Q: How does a small protein grip a site that combines a strand's backbone hydrogen-bonding groups, aromatic rings and scattered charges? The target is a YbgC/FadM family acyl-CoA thioesterase from Clostridiaceae.

Its sequence is: MKSISKIKVRYAETDAMQVVHHANYYIYFEVAREDFIEQFGITYKEMEDQGIMMPLVETQCKYIDAARYGDNLIIETEYDEITPIKVSLKYTVKRENHNKLVATGKTLQTFVDSKTFKIINIKKVHPEIWSKLTKY

The starting 67-residue minibinder is: GRRPSLELTVRTDFEPPDPGRVIRVDIEVTVSDGSPAEVTSAVRDDVFTFVVRYGPHRLAERVNLFS

Predicted starting complex, target first:
């Protein structure tokens, strides 16, 4: 299953001596990941209310081409892997105009108890949520 | 000119169950043409901010560790 997120690039910064690219892709991945999860009928708020958090263990971004202030970006998000203890997502970022690839990414998160921060097996502890997340 | 692509990996040593433990963050950078890169970073609470410099280029990123 894929989700599509649209993001408008709102800020660019240029240093007089060097060009600074304000990438923000990890923030964009956060938005896209929330959109992806919400298509299963679950929000991060609802997961947290049921005692589940998904801390970030690893995030990767390959910066292929520049995005500029005012660009509209399309982010396609899909599972890379999901198990009862972790979820990995992959992201493809394209400029809407001409559908040009500007970046790719991956994130890895674990499922933890929100109070103890211990890793949980979500299939055992929250089988209804597990069922929703794995229902393609 | 033409800018080399860059691959950036951020990893945490997030380990339960130590509330209040400082989370260590490792950053790895690879530039497609093998050029060196310099990273400067700061962590405050759950937000990690960093700037990568490579050749004449810079990029700035931030990541929410619990998102």

A: In the starting model, the binder's first strand pairs with the target strand spanning V57 to Y63, while its fifth strand and tail lie across target Y26, E30 and M53. All structures and binding effects described here are computed predictions, not laboratory measurements. Each trial mutates the parent sequence, meaning the best design so far.

Q: Does E61I/F66E cost us anything in binding?

A: Yes, a large loss is predicted. Binder E61, in the fifth strand, hydrogen-bonds to target Y63 and the backbone of Y25 and Y26, while the tail's F66 rests against target M53, P55 and F117. The variant cannot be placed reliably. Either polarity reversal could be responsible.

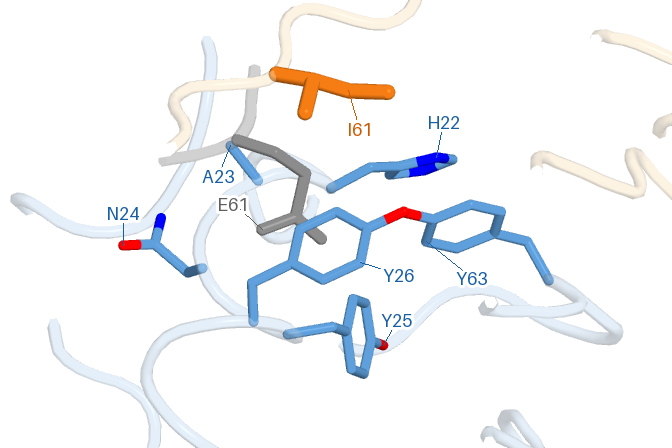
E61I, with the old side chain gray, the new one orange and target residues including Y25, Y26 and Y63 blue. Throughout, dashed lines are the polar contacts of just the one model drawn; the description keeps to bonds found in a majority of the models.

Q: Is binding enhanced by T12L?

A: No, predicted binding is diminished. Binder T12, in the first strand, pairs with target V57 and hydrogen-bonds to the backbone of target L56. Leucine yields no dependable pose, perhaps because its bulk crowds the paired strands.

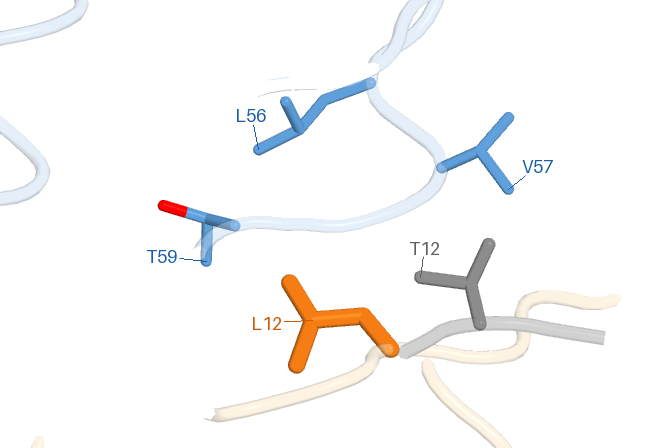
T12L beside target L56, V57 and T59.

Q: Is it true that D13R would leave binding unaffected?

A: No, binding is expected to rise, and D13R enters the parent sequence. Neither residue at this first-strand position holds a steady target contact. Elsewhere, binder R58 loses its salt bridge to target D15, and binder F66 leaves target P55, so the contacts do not explain the gain.

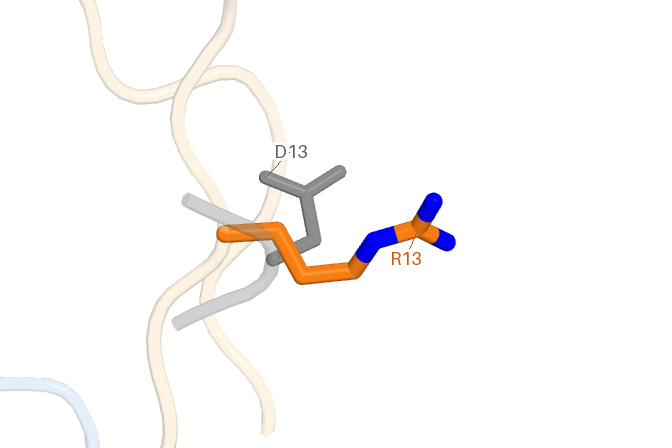
D13R, with no target residue near enough to draw.

Q: In which direction does R11Y push binding?

A: Downward, in the prediction. The first strand's salt bridge to target E58 gives way to tyrosine lying against target Q60. The binder shifts, and its L6 loses backbone pairing with target Y63. The charge may help hold this arrangement.

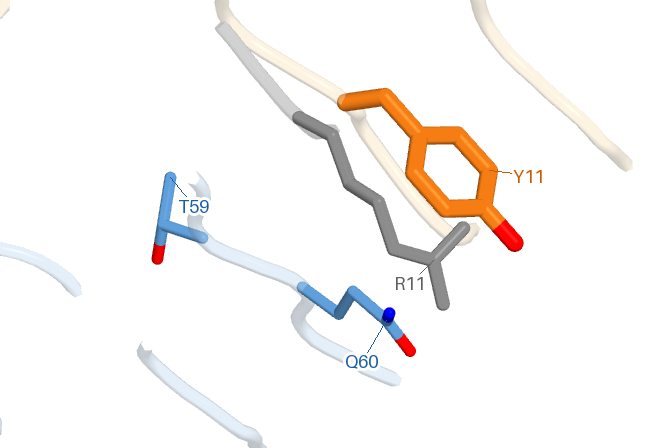
R11Y near target T59 and Q60, with the old binder laid onto the new pose.

Q: Does binding get worse or better with F14Y?

A: Worse, the model suggests. Binder F14 touches target P55 and F117, whereas tyrosine meets target L56 and pairs with the V57 backbone. Binder S67 also lets go of target E30. The added hydroxyl may suit that nonpolar patch poorly.

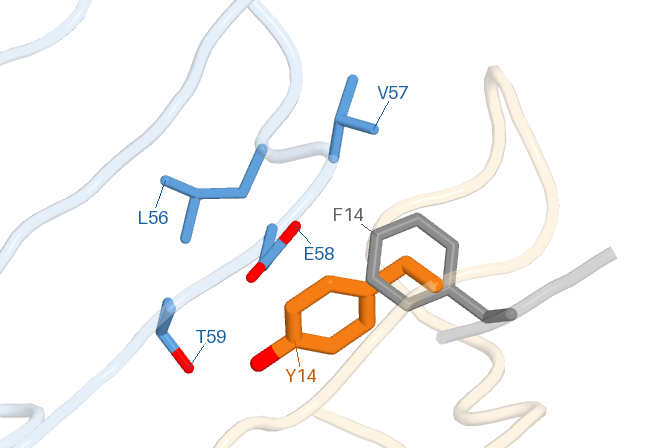
F14Y near target L56 through T59, with the old binder laid onto the new pose.

Q: Does R11H/R62F cost us any binding?

A: Yes, predicted binding falls sharply. In the parent sequence, R11 forms a salt bridge with target E58, and R62, in the fifth strand, hydrogen-bonds to target N24 and touches I27. No trustworthy pose emerges without these arginines, and their effects cannot be separated.

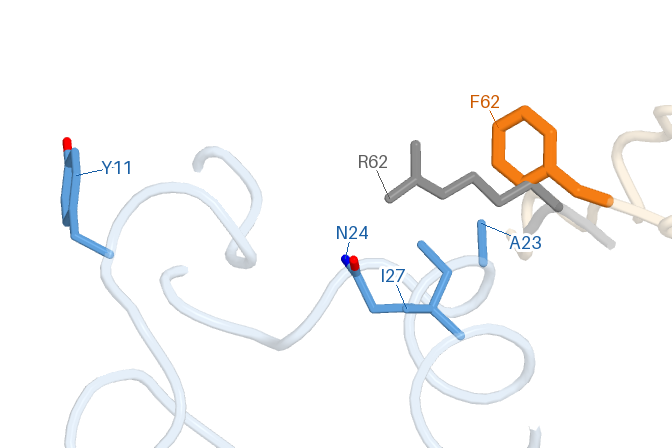
R62F among target Y11, A23, N24 and I27.

Q: Is binding enhanced by P19S?

A: No, it is essentially unaltered in the model, and proline stays. This binder loop residue leans on target F117, while serine finds no lasting partner, so that contact appears dispensable here.

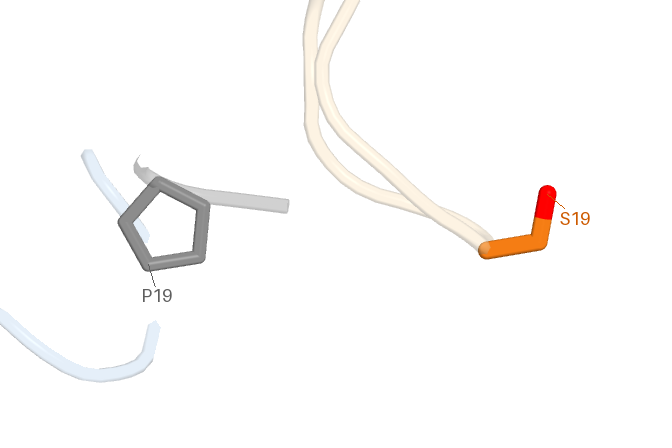
P19S, with the old binder laid onto the new pose and no target residue near enough to draw.

Q: Would P16I leave binding unaffected?

A: No, a large rise is predicted, and P16I joins the parent sequence. Proline has no steady contact at this stage, and isoleucine only grazes target F117. However, the binder shifts: its L8 replaces L6 as the backbone partner of target Y63, and its E7 leaves target Q60 for I64. Replacing proline restores a backbone NH and relaxes a constraint, which may let the first strand settle into a better register.

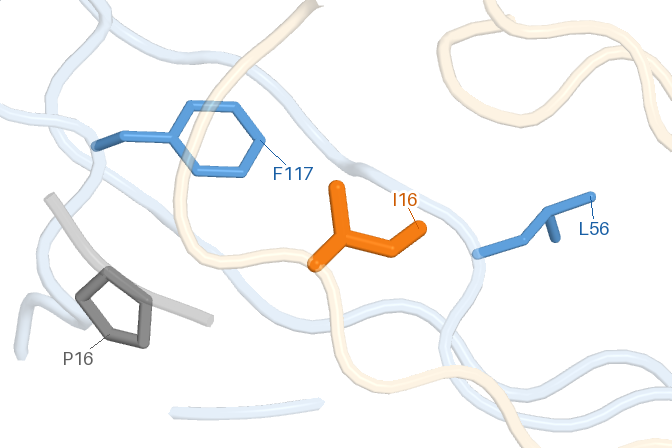
P16I near target L56 and F117, with the old binder laid onto the new pose.

Q: In which direction does E7D/L59F push binding?

A: Steeply downward, by prediction. Binder E7, in a loop, forms a salt bridge with target K62; the shorter aspartate instead makes a backbone bond to target Y63. In the fifth strand, L59 sits against target A23 and Y63, whereas phenylalanine meets H21 and Y63. Either mutation could contribute.

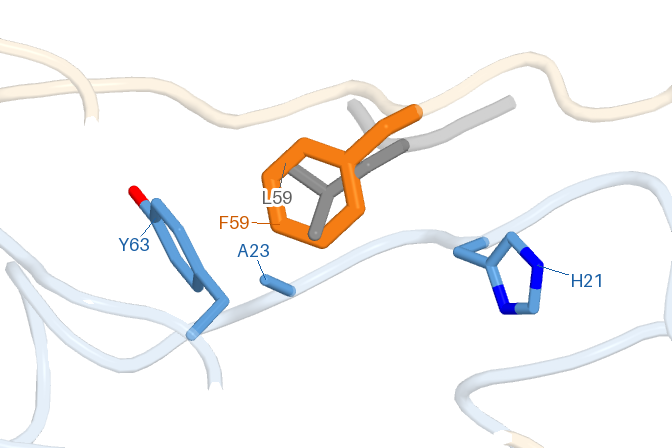
L59F beside target H21, A23 and Y63.

Q: Is binding worse or better with R13Q/L59F?

A: Worse, according to the model. Binder R13 now lies against target E58, while glutamine merely brushes V57. Phenylalanine keeps target Y63 but loses A23, and binder A60 leaves target H22. Both trials containing L59F fare poorly, which casts suspicion on it without isolating it.

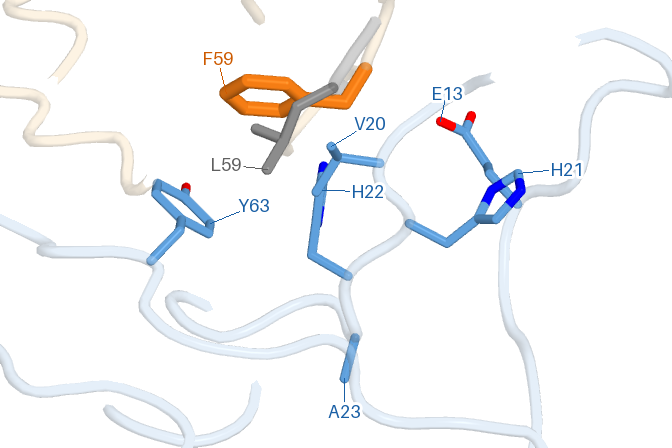
L59F amid target residues including H21, H22, A23 and Y63.

Q: Does P17D cost us anything?

A: No, predicted binding holds, and the parent sequence is unchanged. Both residues skim target F117 from the first strand. Binder I16 gains contact with that ring as P19 loses it, possibly an even trade.

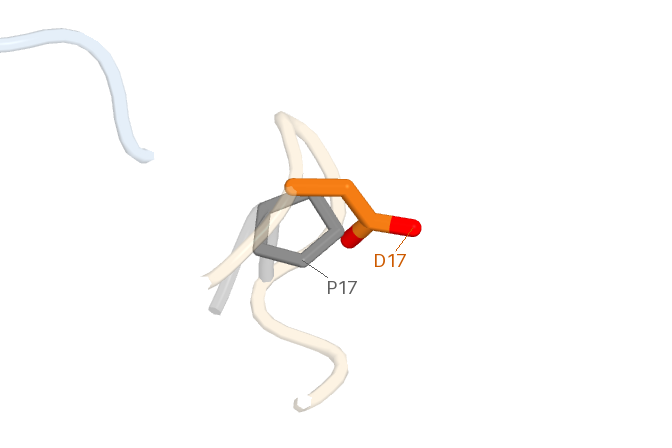
P17D, with no target residue near enough to draw.

Q: Is binding enhanced by P17E/D18R?

A: Yes, it is predicted to be enhanced, and both mutations carry forward. Binder position 17 still only skims target F117, but R18 rests against the ring that aspartate scarcely reaches, and binder P19 gains target M53. Arginine's long, flat-ended side chain plausibly suits an aromatic neighbor, though neither mutation is assessed alone.

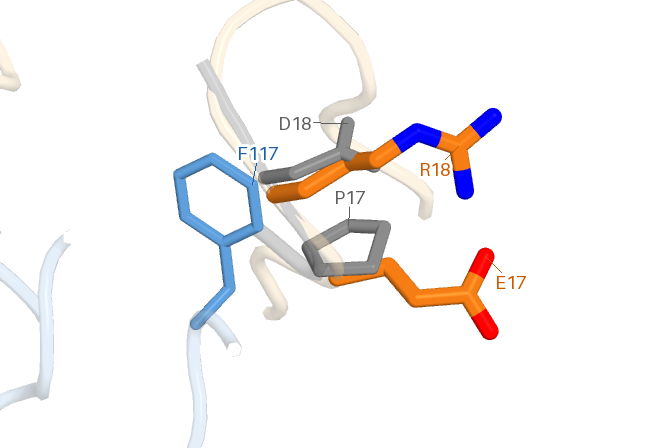
P17E/D18R beside target F117.

Q: Is it true that L59E would leave binding unaffected?

A: No, a large drop is expected. Leucine nestles against target A23 and Y63, while the glutamate variant has no reliable placement. Putting a charge on that largely nonpolar surface is probably costly.

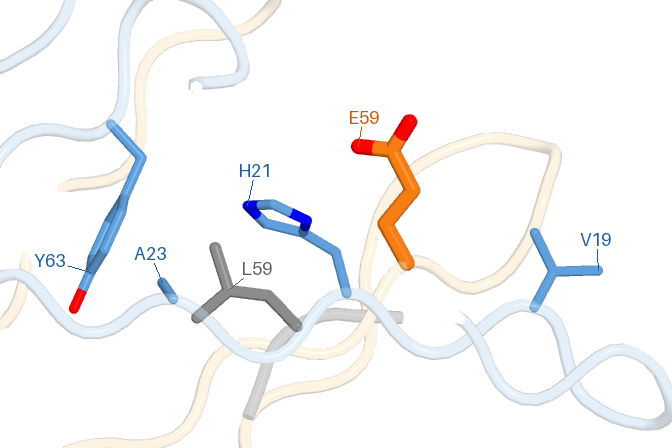
L59E near target V19, H21, A23 and Y63, with the variant laid onto the earlier design's pose.

Q: Which way does P19Y push binding?

A: Downward, in the model. Proline contacts target M53 and F117; tyrosine moves to target K115 and T116, bonding to the latter's backbone, and binder R18 loses target F117. Since serine is tolerated in an earlier parent sequence, bulk seems a likelier problem than the absence of proline.

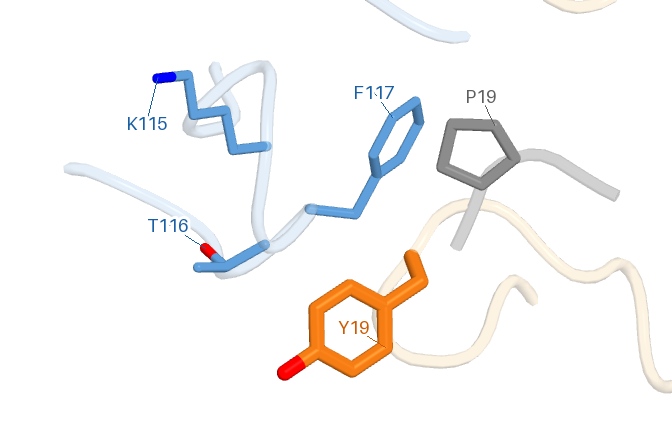
P19Y near target K115, T116 and F117, with the old binder laid onto the new pose.

Q: Does binding get worse or better with F66V?

A: Most likely neither, by prediction, so F66 stays. Valine exchanges target M53 and P55 for F117, and binder F14 picks up target L56. A smaller nonpolar group apparently suffices.

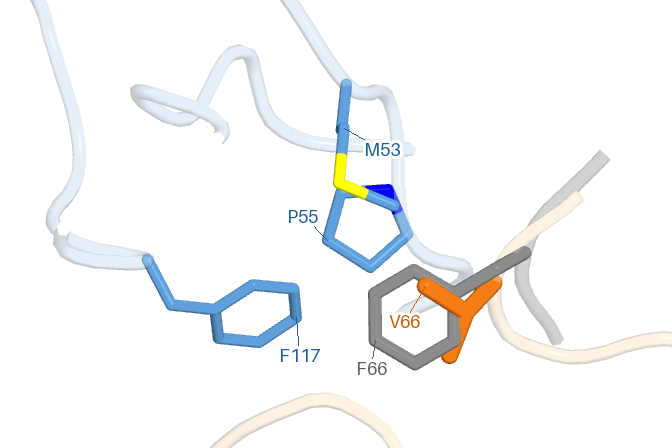
F66V among target M53, P55 and F117.

Q: Does T12A cost us any binding?

A: No, computed binding holds, though T12 is retained. Alanine loses the side-chain hydrogen bond to target T59 but keeps the backbone pairing, and binder L65 gains a contact with target L56. Together with T12L in the earlier pose, this suggests that small size matters more than the hydroxyl.

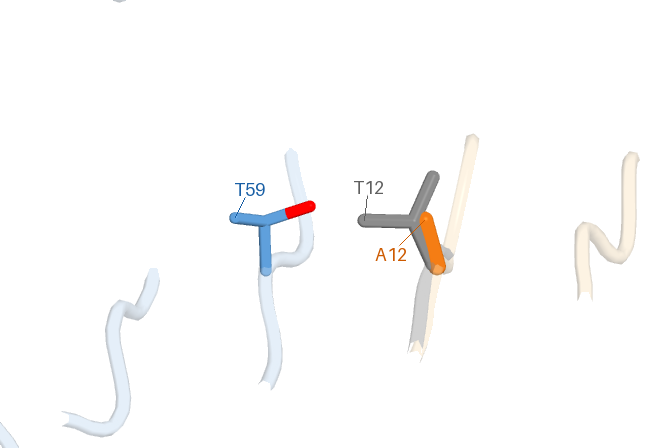
T12A beside target T59.

Q: Is binding enhanced by F14I/S67E?

A: No, it is predicted to diminish. Isoleucine preserves both the backbone pairing and the contact with target V57. At the binder's tip, serine hardly reaches target R33 and Q109, while glutamate forms a salt bridge with R33 and touches target E30 and Y44. These contacts do not explain the loss.

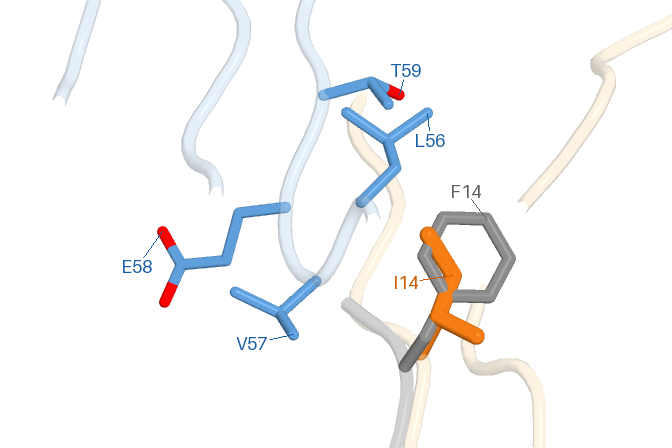
F14I beside target L56, V57, E58 and T59.

Q: Which design comes out best overall?

A: The one carrying D13R/P16I/P17E/D18R, which has a confidently modelled interface and is predicted to bind far better than the start.

Its sequence is: GRRPSLELTVRTRFEIERPGRVIRVDIEVTVSDGSPAEVTSAVRDDVFTFVVRYGPHRLAERVNLFS

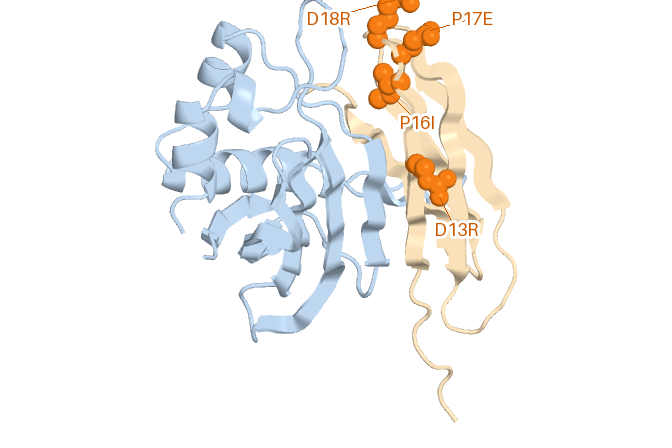
The final complex, with the target pale blue, the binder pale orange and side chains that differ from the start as orange spheres.

Q: What does this target want from a binder?

A: The predictions favor a paired strand, with binder L8, V10, T12 and F14 bonding to the backbone of target Y63, C61, T59 and V57, respectively. Along it, they favor a small residue at 12, arginine at 11 and 13, phenylalanine at 14 and isoleucine over proline at 16. Binder E7 supplies a charge for target K62, and the E17/R18 pair is favored, with R18 against target F117.

In the fifth strand, they favor leucine at 59 against target A23 and Y63, while binder E61 offers hydrogen bonds to target Y25 and Y63. Binder V63 covers target Y26, binder N64 bonds to target E30, and tail position 66 accepts phenylalanine or valine. The predictions argue against bulk at binder positions 12 and 19, tyrosine at 11 or 14, and a negative charge, or possibly a ring, at 59.